Side-chain replacements in a nanobody against a Larkinella helix-turn-helix regulator

The nanobody covers a largely helical surface of its target, a helix-turn-helix transcriptional regulator from Larkinella, along with loops near both ends of the chain. This surface mixes hydrophobic and charged side chains. No assay has been performed, and all structures and effects on binding are model predictions.

Target sequence: MNPFQSVAVRDHTVLKLWGQIEQNIDNPDLSVTDLLESAAMSRTNLYRRLTAKTGMSATAFIRYVRLTKARDLLLDQTDLTISEIAFSVGFNSLSYFTKRFTEVFGVCPRRYQETHELKPLSEHPFKFLEHALKG

Starting binder sequence: QVQLQESGGGLVQAGGSLRLSCAASGRTSNIAFVAWFRQTPGKEREFVAAIAWYSSFALYADSVKGRLTISRGNAKNTVSLQMNVLKPDDTAVYYCAAIDPKVTGEIDYWGQGTQVTVSS

Predicted complex (target, then binder):
């Protein structure tokens, strides 16, 4: 039996956390504490699940969800500047947003708008999550 | 809450294609992800694919990657599963499921399922 198949069917905590981040995505003060309260779980359990499923800290996970939404908006919201998109997903700084976007997707936001192409520097950061869901 | 209705199942020859649809109604603003699972008799439901409700982020089981594509549907509040190069092993009941971040438990809402049968 694949050890992750039953876990994926029974434990969708990471996907639920993803949804809670998206529902509050524009709030730059969204914190790990807010996620703990929403998920009704201990800090230790949250960190264990995020690390096991995604390889990320809670802070990095929040940032990744924001960057993923920004990726969509960069192509979908042609009336917004890159700065406006960054702030709409909860970043406080265009330079920090640009740095983190580029680290994850391999191209800067402007280049992505121009080419519609990504060049990820590493394999998909949710590799553990894909294994858990596929079981 | 949320109600889900699958459609698009049916009988298809090996190598053919089907497009499944999952229509969500009710309090859809609380959905985080929509996922497809499939089940053959005597086995547990198997994850197939998932897509975020508010973005294009998608996940796939290794067994279907490259052949199946999950996307937002053309109609409001729908998710589609495009299934290409179908094999007899893809025969199953396909279920859509919705993941609500505010509800306790693992999978919050399930459709009734749609049968996909792939003949040799």
């Amino acid at each position: 039996m694949n050890p992750f198949q039953s876990v994926a069917v029974r434990d969708h905590t990471v996907l639920k956390l993803w949804g809670q981040i998206e529902q509050n995505i524009d709030n730059p003060d969204l914190s790990v504490t807010d996620l703990l309260e929403s998920a009704a779980m201990s800090r230790t359990n949250l960190y264990r699940r995020l690390t096991a499923k995604t390889g990320m800290s809670a802070t990095a996970f929040i940032r990744y969800v924001r960057l993923t939404k920004a990726r969509d908006l960069l192509l979908d919201q042609t009336d917004l500047t890159i700065s406006e998109i960054a702030f709409s997903v909860g970043f406080n700084s265009l330079s920090y947003f640009t740095k983190r976007f580029t680290e994850v997707f391999g191209v800067c936001p402007r280049r992505y708008q121009e080419t519609h192409e990504l060049k990820p520097l590493s394999e998909h950061p949710f590799k553990f999550l894909e294994h858990a869901l596929k079981g | 809450q949320v109600q889900l209705q699958e459609s698009g199942g049916g009988l298809v020859q090996a190598g053919g294609s089907l497009r499944l649809s999952c229509a969500a109604s009710g309090r859809t603003s609380n959905i985080a992800f929509v996922a497809w699972f499939r089940q053959t008799p005597g086995k547990e439901r198997e994850f197939v694919a998932a897509i975020a409700w508010y973005s294009s982020f998608a996940l796939y089981a290794d067994s279907v990657k490259g052949r199946l594509t999950i996307s937002r549907g053309n109609a409001k509040n729908t998710v589609s599963l495009q299934m290409n190069v179908l094999k007899p092993d893809d025969t199953a009941v396909y279920y859509c499921a919705a993941i609500d971040p505010k509800v306790t438990g693992e999978i919050d809402y399930w459709g009734q399922g749609t049968q996909v049968t792939v003949s040799s």

Numbering is sequential along each chain and follows no antibody scheme. Every replacement is in the binder, and each design is built on and compared with the baseline, the best design so far.

The first design carries S to H at position 55 in CDR2, and the predicted verdict is strongly detrimental. Binder S55 sits at the edge of contact with target W18, E22, T68 and D72. With histidine, no reliable pose emerges, which suggests too little room for a ring.

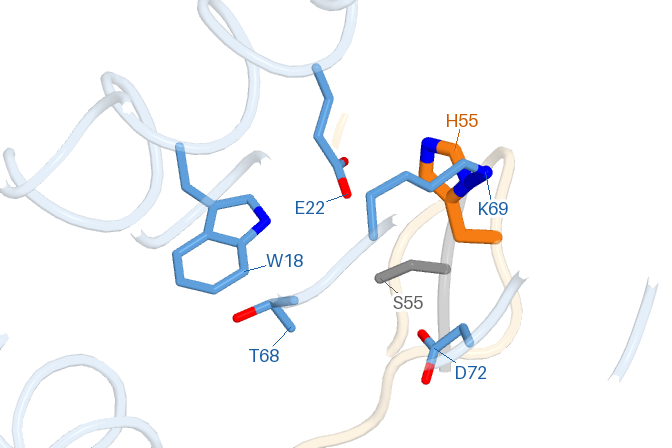
S to H at position 55 near target W18, E22, T68, K69 and D72, with the old side chain gray, the new one orange and target residues blue. Only one of the repeated predictions is pictured each time, with dashes for its possible hydrogen bonds; the text goes by what most predictions agree on, which may be fewer bonds.

Introducing I to T at position 99 in CDR3 sharply lowers predicted affinity. The isoleucine lies against target H12, L15 and K16, whereas the threonine design cannot be placed with confidence. A smaller, more polar side chain probably covers this patch too poorly.

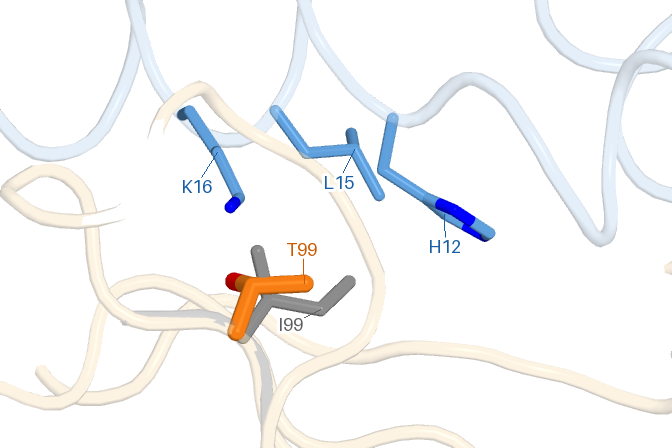
I to T at position 99, overlaid on the earlier pose, with target H12, L15 and K16.

E to D at position 106 in CDR3 makes the binder bind better in the model. The glutamate rests on target R10, while the aspartate, equally charged but one carbon shorter, only grazes R10 and K16. These contacts do not explain the gain. This design becomes the baseline.

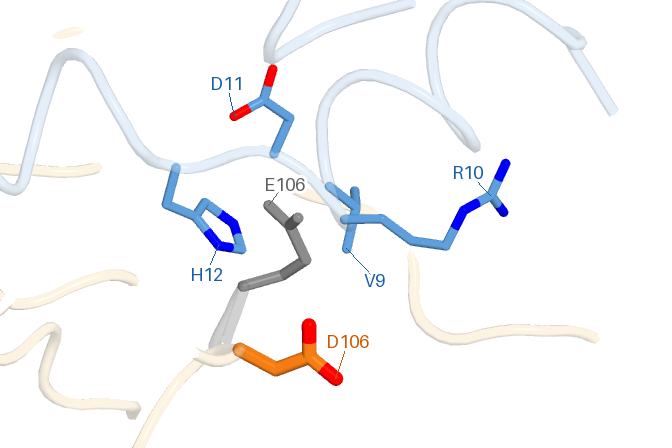
E to D at position 106, with target V9, R10, D11 and H12.

With F to Y at position 57 in CDR2, predicted binding drops steeply. Both rings lie against target W18, Y64, T68 and F126, but tyrosine loses the contact with H124. Its added hydroxyl may be hard to accommodate in this largely aromatic pocket.

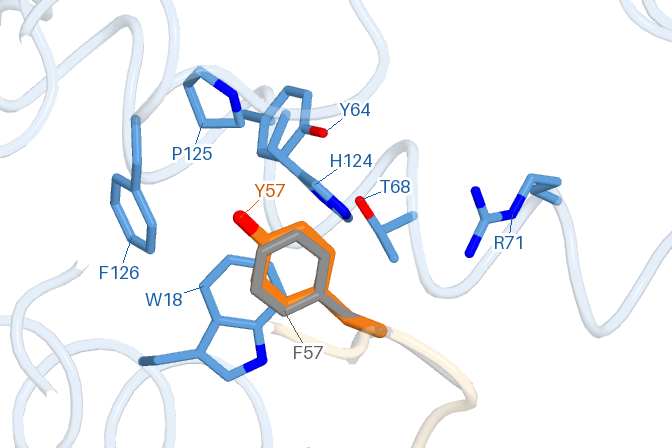
F to Y at position 57, with target W18, Y64, T68, H124 and F126.

Once F to W at position 33 in CDR1 and D to E at position 106 are made, the binder is expected to grip more loosely than the baseline. Tryptophan keeps the phenylalanine's contacts with target L15 and W18 and adds a hydrogen bond to the L15 backbone. Glutamate, like the aspartate, only brushes R10 and K16, and now V9 as well. Undoing the earlier gain at 106 could account for the loss, so the effect of tryptophan is unresolved.

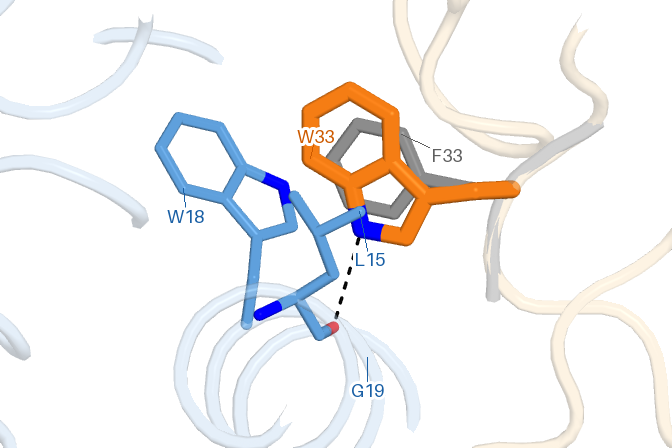
F to W at position 33, with target L15, W18 and G19.

With S to Y at position 56 in CDR2, the modelled grip is far looser than before. The serine hydrogen-bonds to target R71 and D72, and its backbone also bonds to D72. The tyrosine design has no dependable pose, probably because its hydroxyl sits too far out to serve this close polar network.

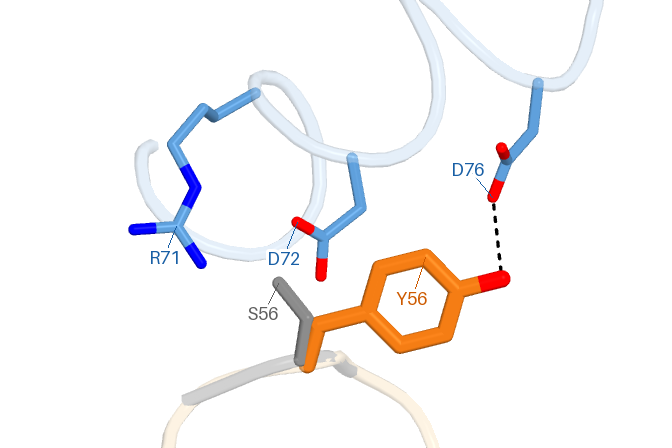
S to Y at position 56, with target R71, D72 and D76.

For F to L at position 33, the computed verdict is strongly detrimental. Leucine still meets target L15 and W18 and also touches G19, but the pose shifts. Binder A32, F37 and A50 gain contacts with target G19, L15 and W18, respectively. Meanwhile, binder S29 loses its backbone bond to target Q23, binder Y54 leaves target E22, and binder F57 leaves target F126. The flat ring may help hold the whole binder in register.

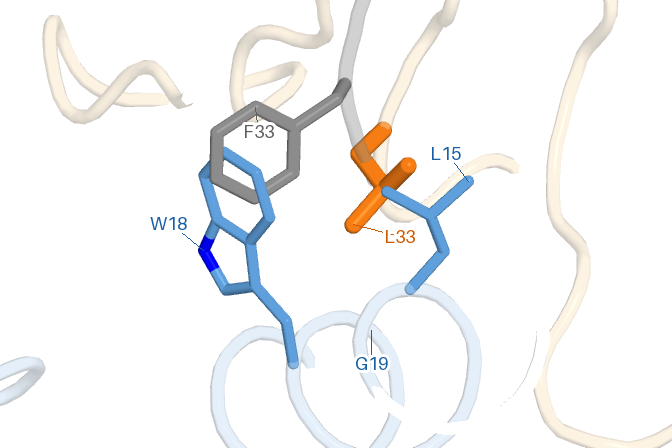
F to L at position 33, with target L15, W18 and G19.

Introducing F to M at position 33 greatly lowers predicted affinity. Where phenylalanine presses on target L15 and W18, methionine yields no trustworthy pose. Together with the leucine result, this suggests that hydrophobicity is insufficient without the ring's shape.

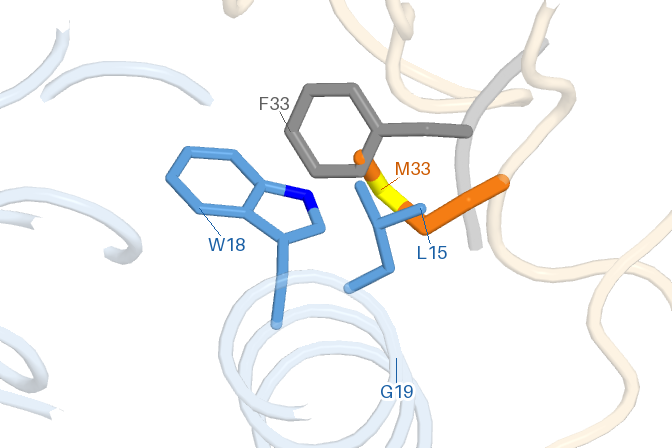
F to M at position 33, with target L15, W18 and G19.

A to R at position 32 in CDR1 is predicted to make the binder bind much worse. The alanine makes only glancing contact with target L15, G19 and E22, and the arginine design does not settle into a credible pose. Despite the nearby acidic E22, the long side chain probably cannot fit so close to the helix.

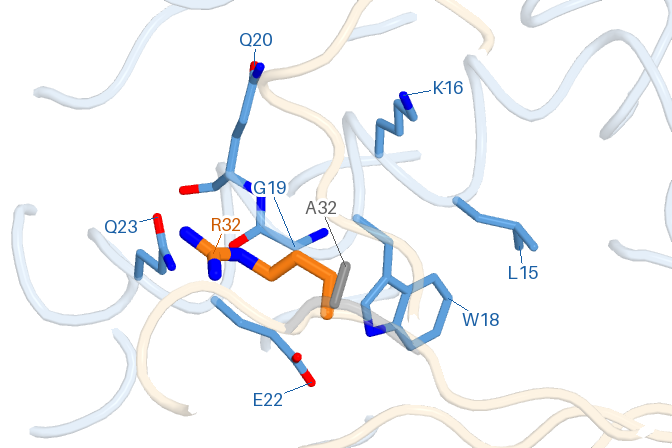
A to R at position 32, overlaid on the earlier pose, with target L15, W18, G19 and E22.

With V to L at position 103 in CDR3, predicted binding goes up. Valine hardly reaches target K16, whereas leucine lies against K16, L17 and A39. The extra carbon appears to carry the side chain into an unfilled hydrophobic recess, outweighing a lost contact between binder I107 and target H12. This design becomes the baseline.

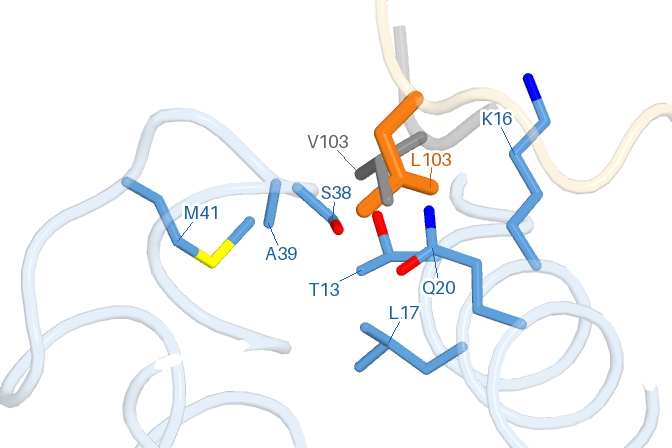
V to L at position 103, with target K16, L17, Q20, S38 and A39.

Once Y to G at position 54 in CDR2 and P to A at position 101 in CDR3 are made, the binder is expected to grip more tightly than the baseline. Glycine gives up the tyrosine's packing on target E22 but forms a backbone hydrogen bond to that residue and retains the one to K69. Alanine preserves the proline's contact with target G19 and its backbone bond to Q20. Binder D106 also comes to rest on target V9. Freer loops may settle better against the helices, although neither replacement can be credited alone. Both enter the baseline.

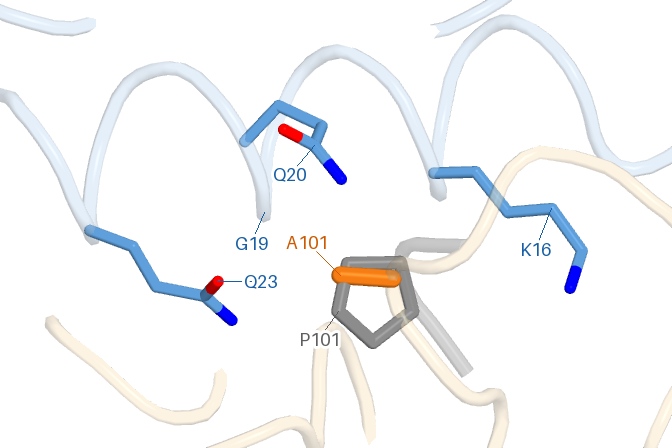
P to A at position 101, with target K16, G19, Q20 and Q23.

With G to N at position 54 and I to F at position 99, the computed grip is far looser than before. Asparagine keeps the backbone bond to target K69 but trades the one to E22 for packing, much like the original tyrosine. Phenylalanine retains target H12 and reaches L15, but drops the isoleucine's contacts with F4 and K16. Binder D108 gains a hydrogen bond to target H12, while binder D106 leaves target V9. Either replacement could be responsible.

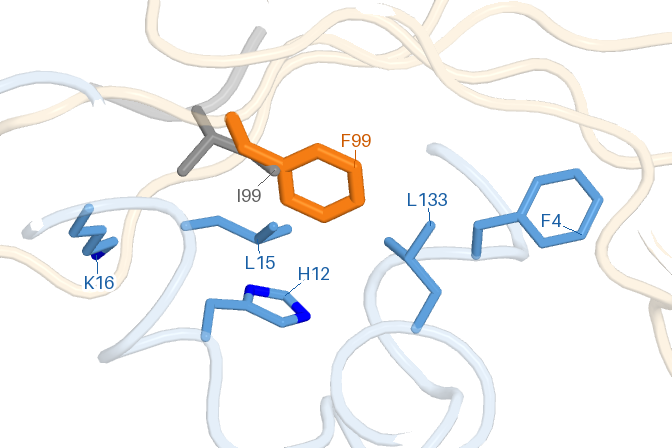
I to F at position 99, with target F4, H12, L15, K16 and L133.

For S to Y at position 55 with A to D at position 101, the predicted verdict is strongly detrimental. In the baseline, the serine hydrogen-bonds to target E22, and the alanine sits on G19 with a backbone bond to Q20. The new design has no reliable pose. A ring at 55 recalls the histidine result, but a charge against the helix at 101 could also be costly.

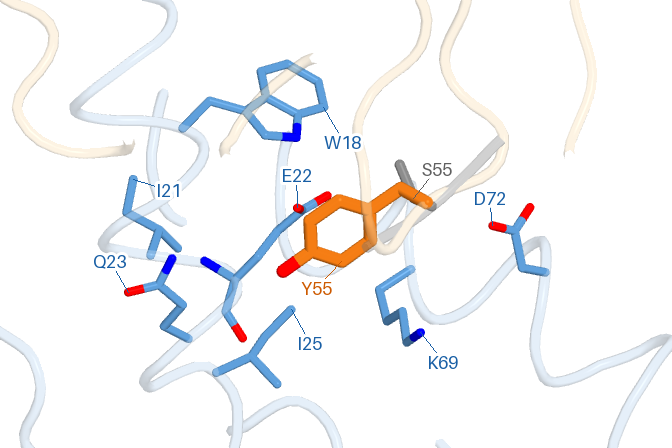
S to Y at position 55, overlaid on the earlier pose, with target W18, E22, K69 and D72.

Introducing A to T at position 32 lowers predicted affinity. Alanine only skims target L15, K16, G19 and E22. Threonine packs against L15 and hydrogen-bonds to the backbone of L15 and G19, but binder S55 loses its bond to target E22. As with arginine, added bulk here seems to disturb the fit, even when it brings new bonds.

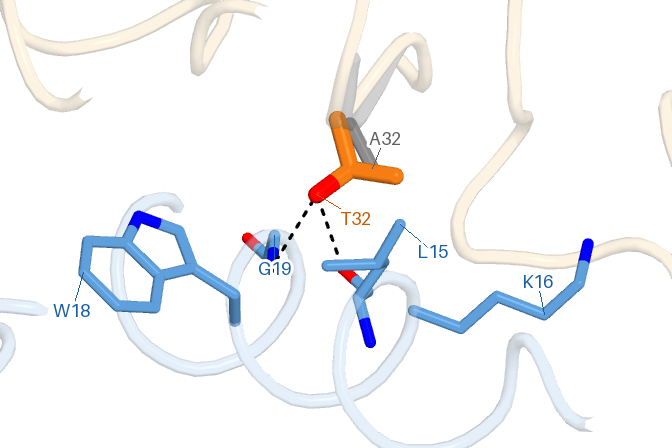
A to T at position 32, with target L15, K16, W18 and G19.

S to G at position 29 in CDR1 leaves the binder binding about equally well in the model. Both residues hydrogen-bond to target Q23 through their backbone, so the serine side chain appears dispensable. The baseline keeps serine.

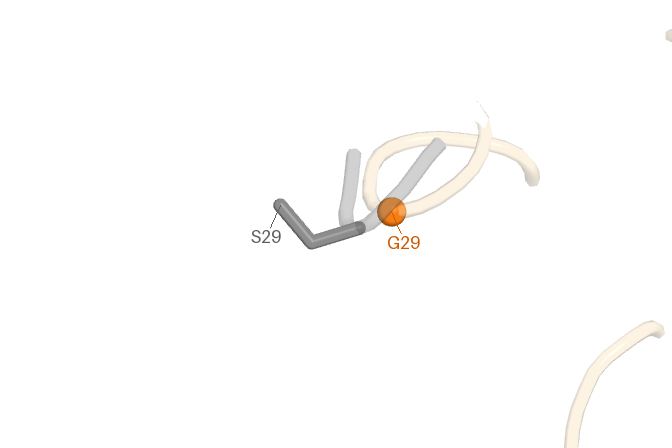
S to G at position 29, with no target residue close enough to be drawn.

With D to T at position 106, predicted binding stays roughly level. Aspartate rests on target V9, whereas threonine only grazes A8 and K16. Neither the charge nor that contact seems essential, and the earlier gain may reflect a preference for a shorter side chain. Aspartate is retained.

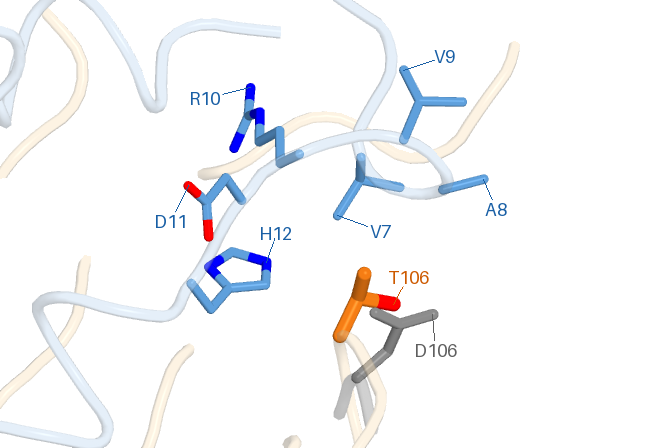
D to T at position 106, with target A8, V9, R10 and H12.

Once S to P at position 29 and F to Y at position 33 are made, the binder is expected to grip far more loosely than the baseline. No convincing pose remains to support either the serine's backbone bond to target Q23 or the phenylalanine's packing on L15 and W18. Proline may distort CDR1, or the tyrosine hydroxyl may suit the hydrophobic patch poorly, but the effects cannot be separated.

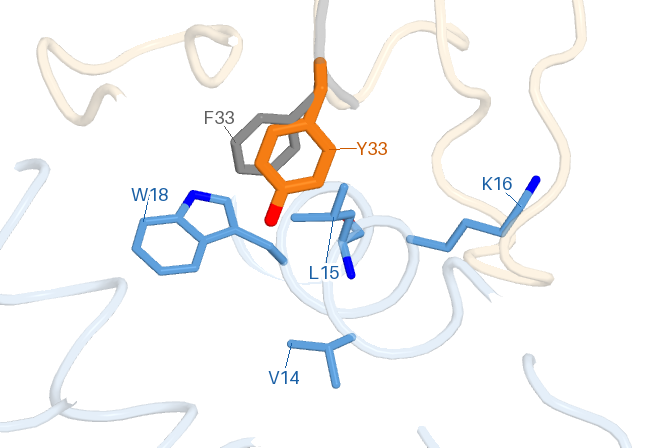
F to Y at position 33, overlaid on the earlier pose, with target V14, L15, K16 and W18.

With I to W at position 99, the modelled grip is about as tight as before. Tryptophan keeps target H12 and K16, exchanges F4 for L15 and L133, and hydrogen-bonds to H12. Binder N30 gains a backbone bond to target Q23, and binder A101 now packs against target Q20. The site evidently accepts a large ring, though the added contacts bring no clear benefit. Isoleucine stays in the baseline.

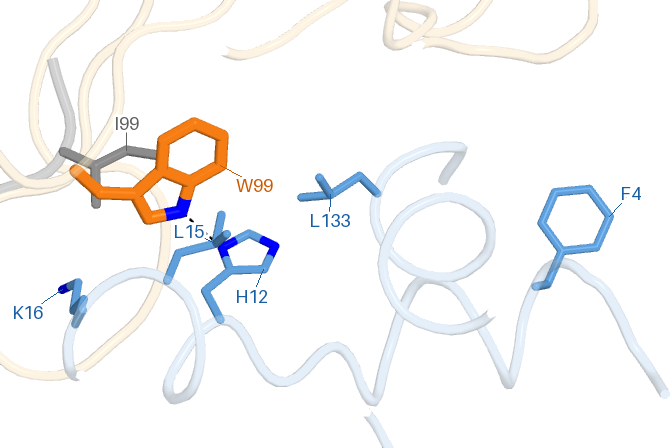
I to W at position 99, with target F4, H12, L15, K16 and L133.

The best design overall carries Y to G at position 54, P to A at position 101, V to L at position 103 and E to D at position 106. It is predicted to bind far better than the starting design, with a confidently modelled interface.

Final binder sequence: QVQLQESGGGLVQAGGSLRLSCAASGRTSNIAFVAWFRQTPGKEREFVAAIAWGSSFALYADSVKGRLTISRGNAKNTVSLQMNVLKPDDTAVYYCAAIDAKLTGDIDYWGQGTQVTVSS

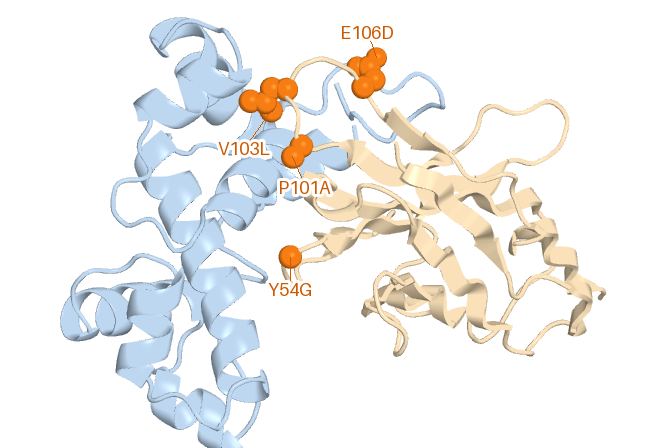
The final complex, with the target pale blue, the binder pale orange and side chains that differ from the start as orange spheres.

Against this target, the predictions favor phenylalanine at binder positions 33 and 57, both lying against target W18. They also favor a substantial hydrophobic side chain at 99, isoleucine or tryptophan, over target H12 and K16, and leucine at 103 reaching target L17 and A39. The preferred CDR2 is small and polar at 55 and 56, where serines bond to target E22, R71 and D72. Glycine at 54 and alanine at 101 are favored as a pair, and a short side chain suits 106. Binder D108, never varied, forms a salt bridge with target K16 in both the starting and final models. The predictions argue against added bulk at 32, rings at 55 or 56, leucine or methionine at 33, tyrosine at 57 and threonine at 99.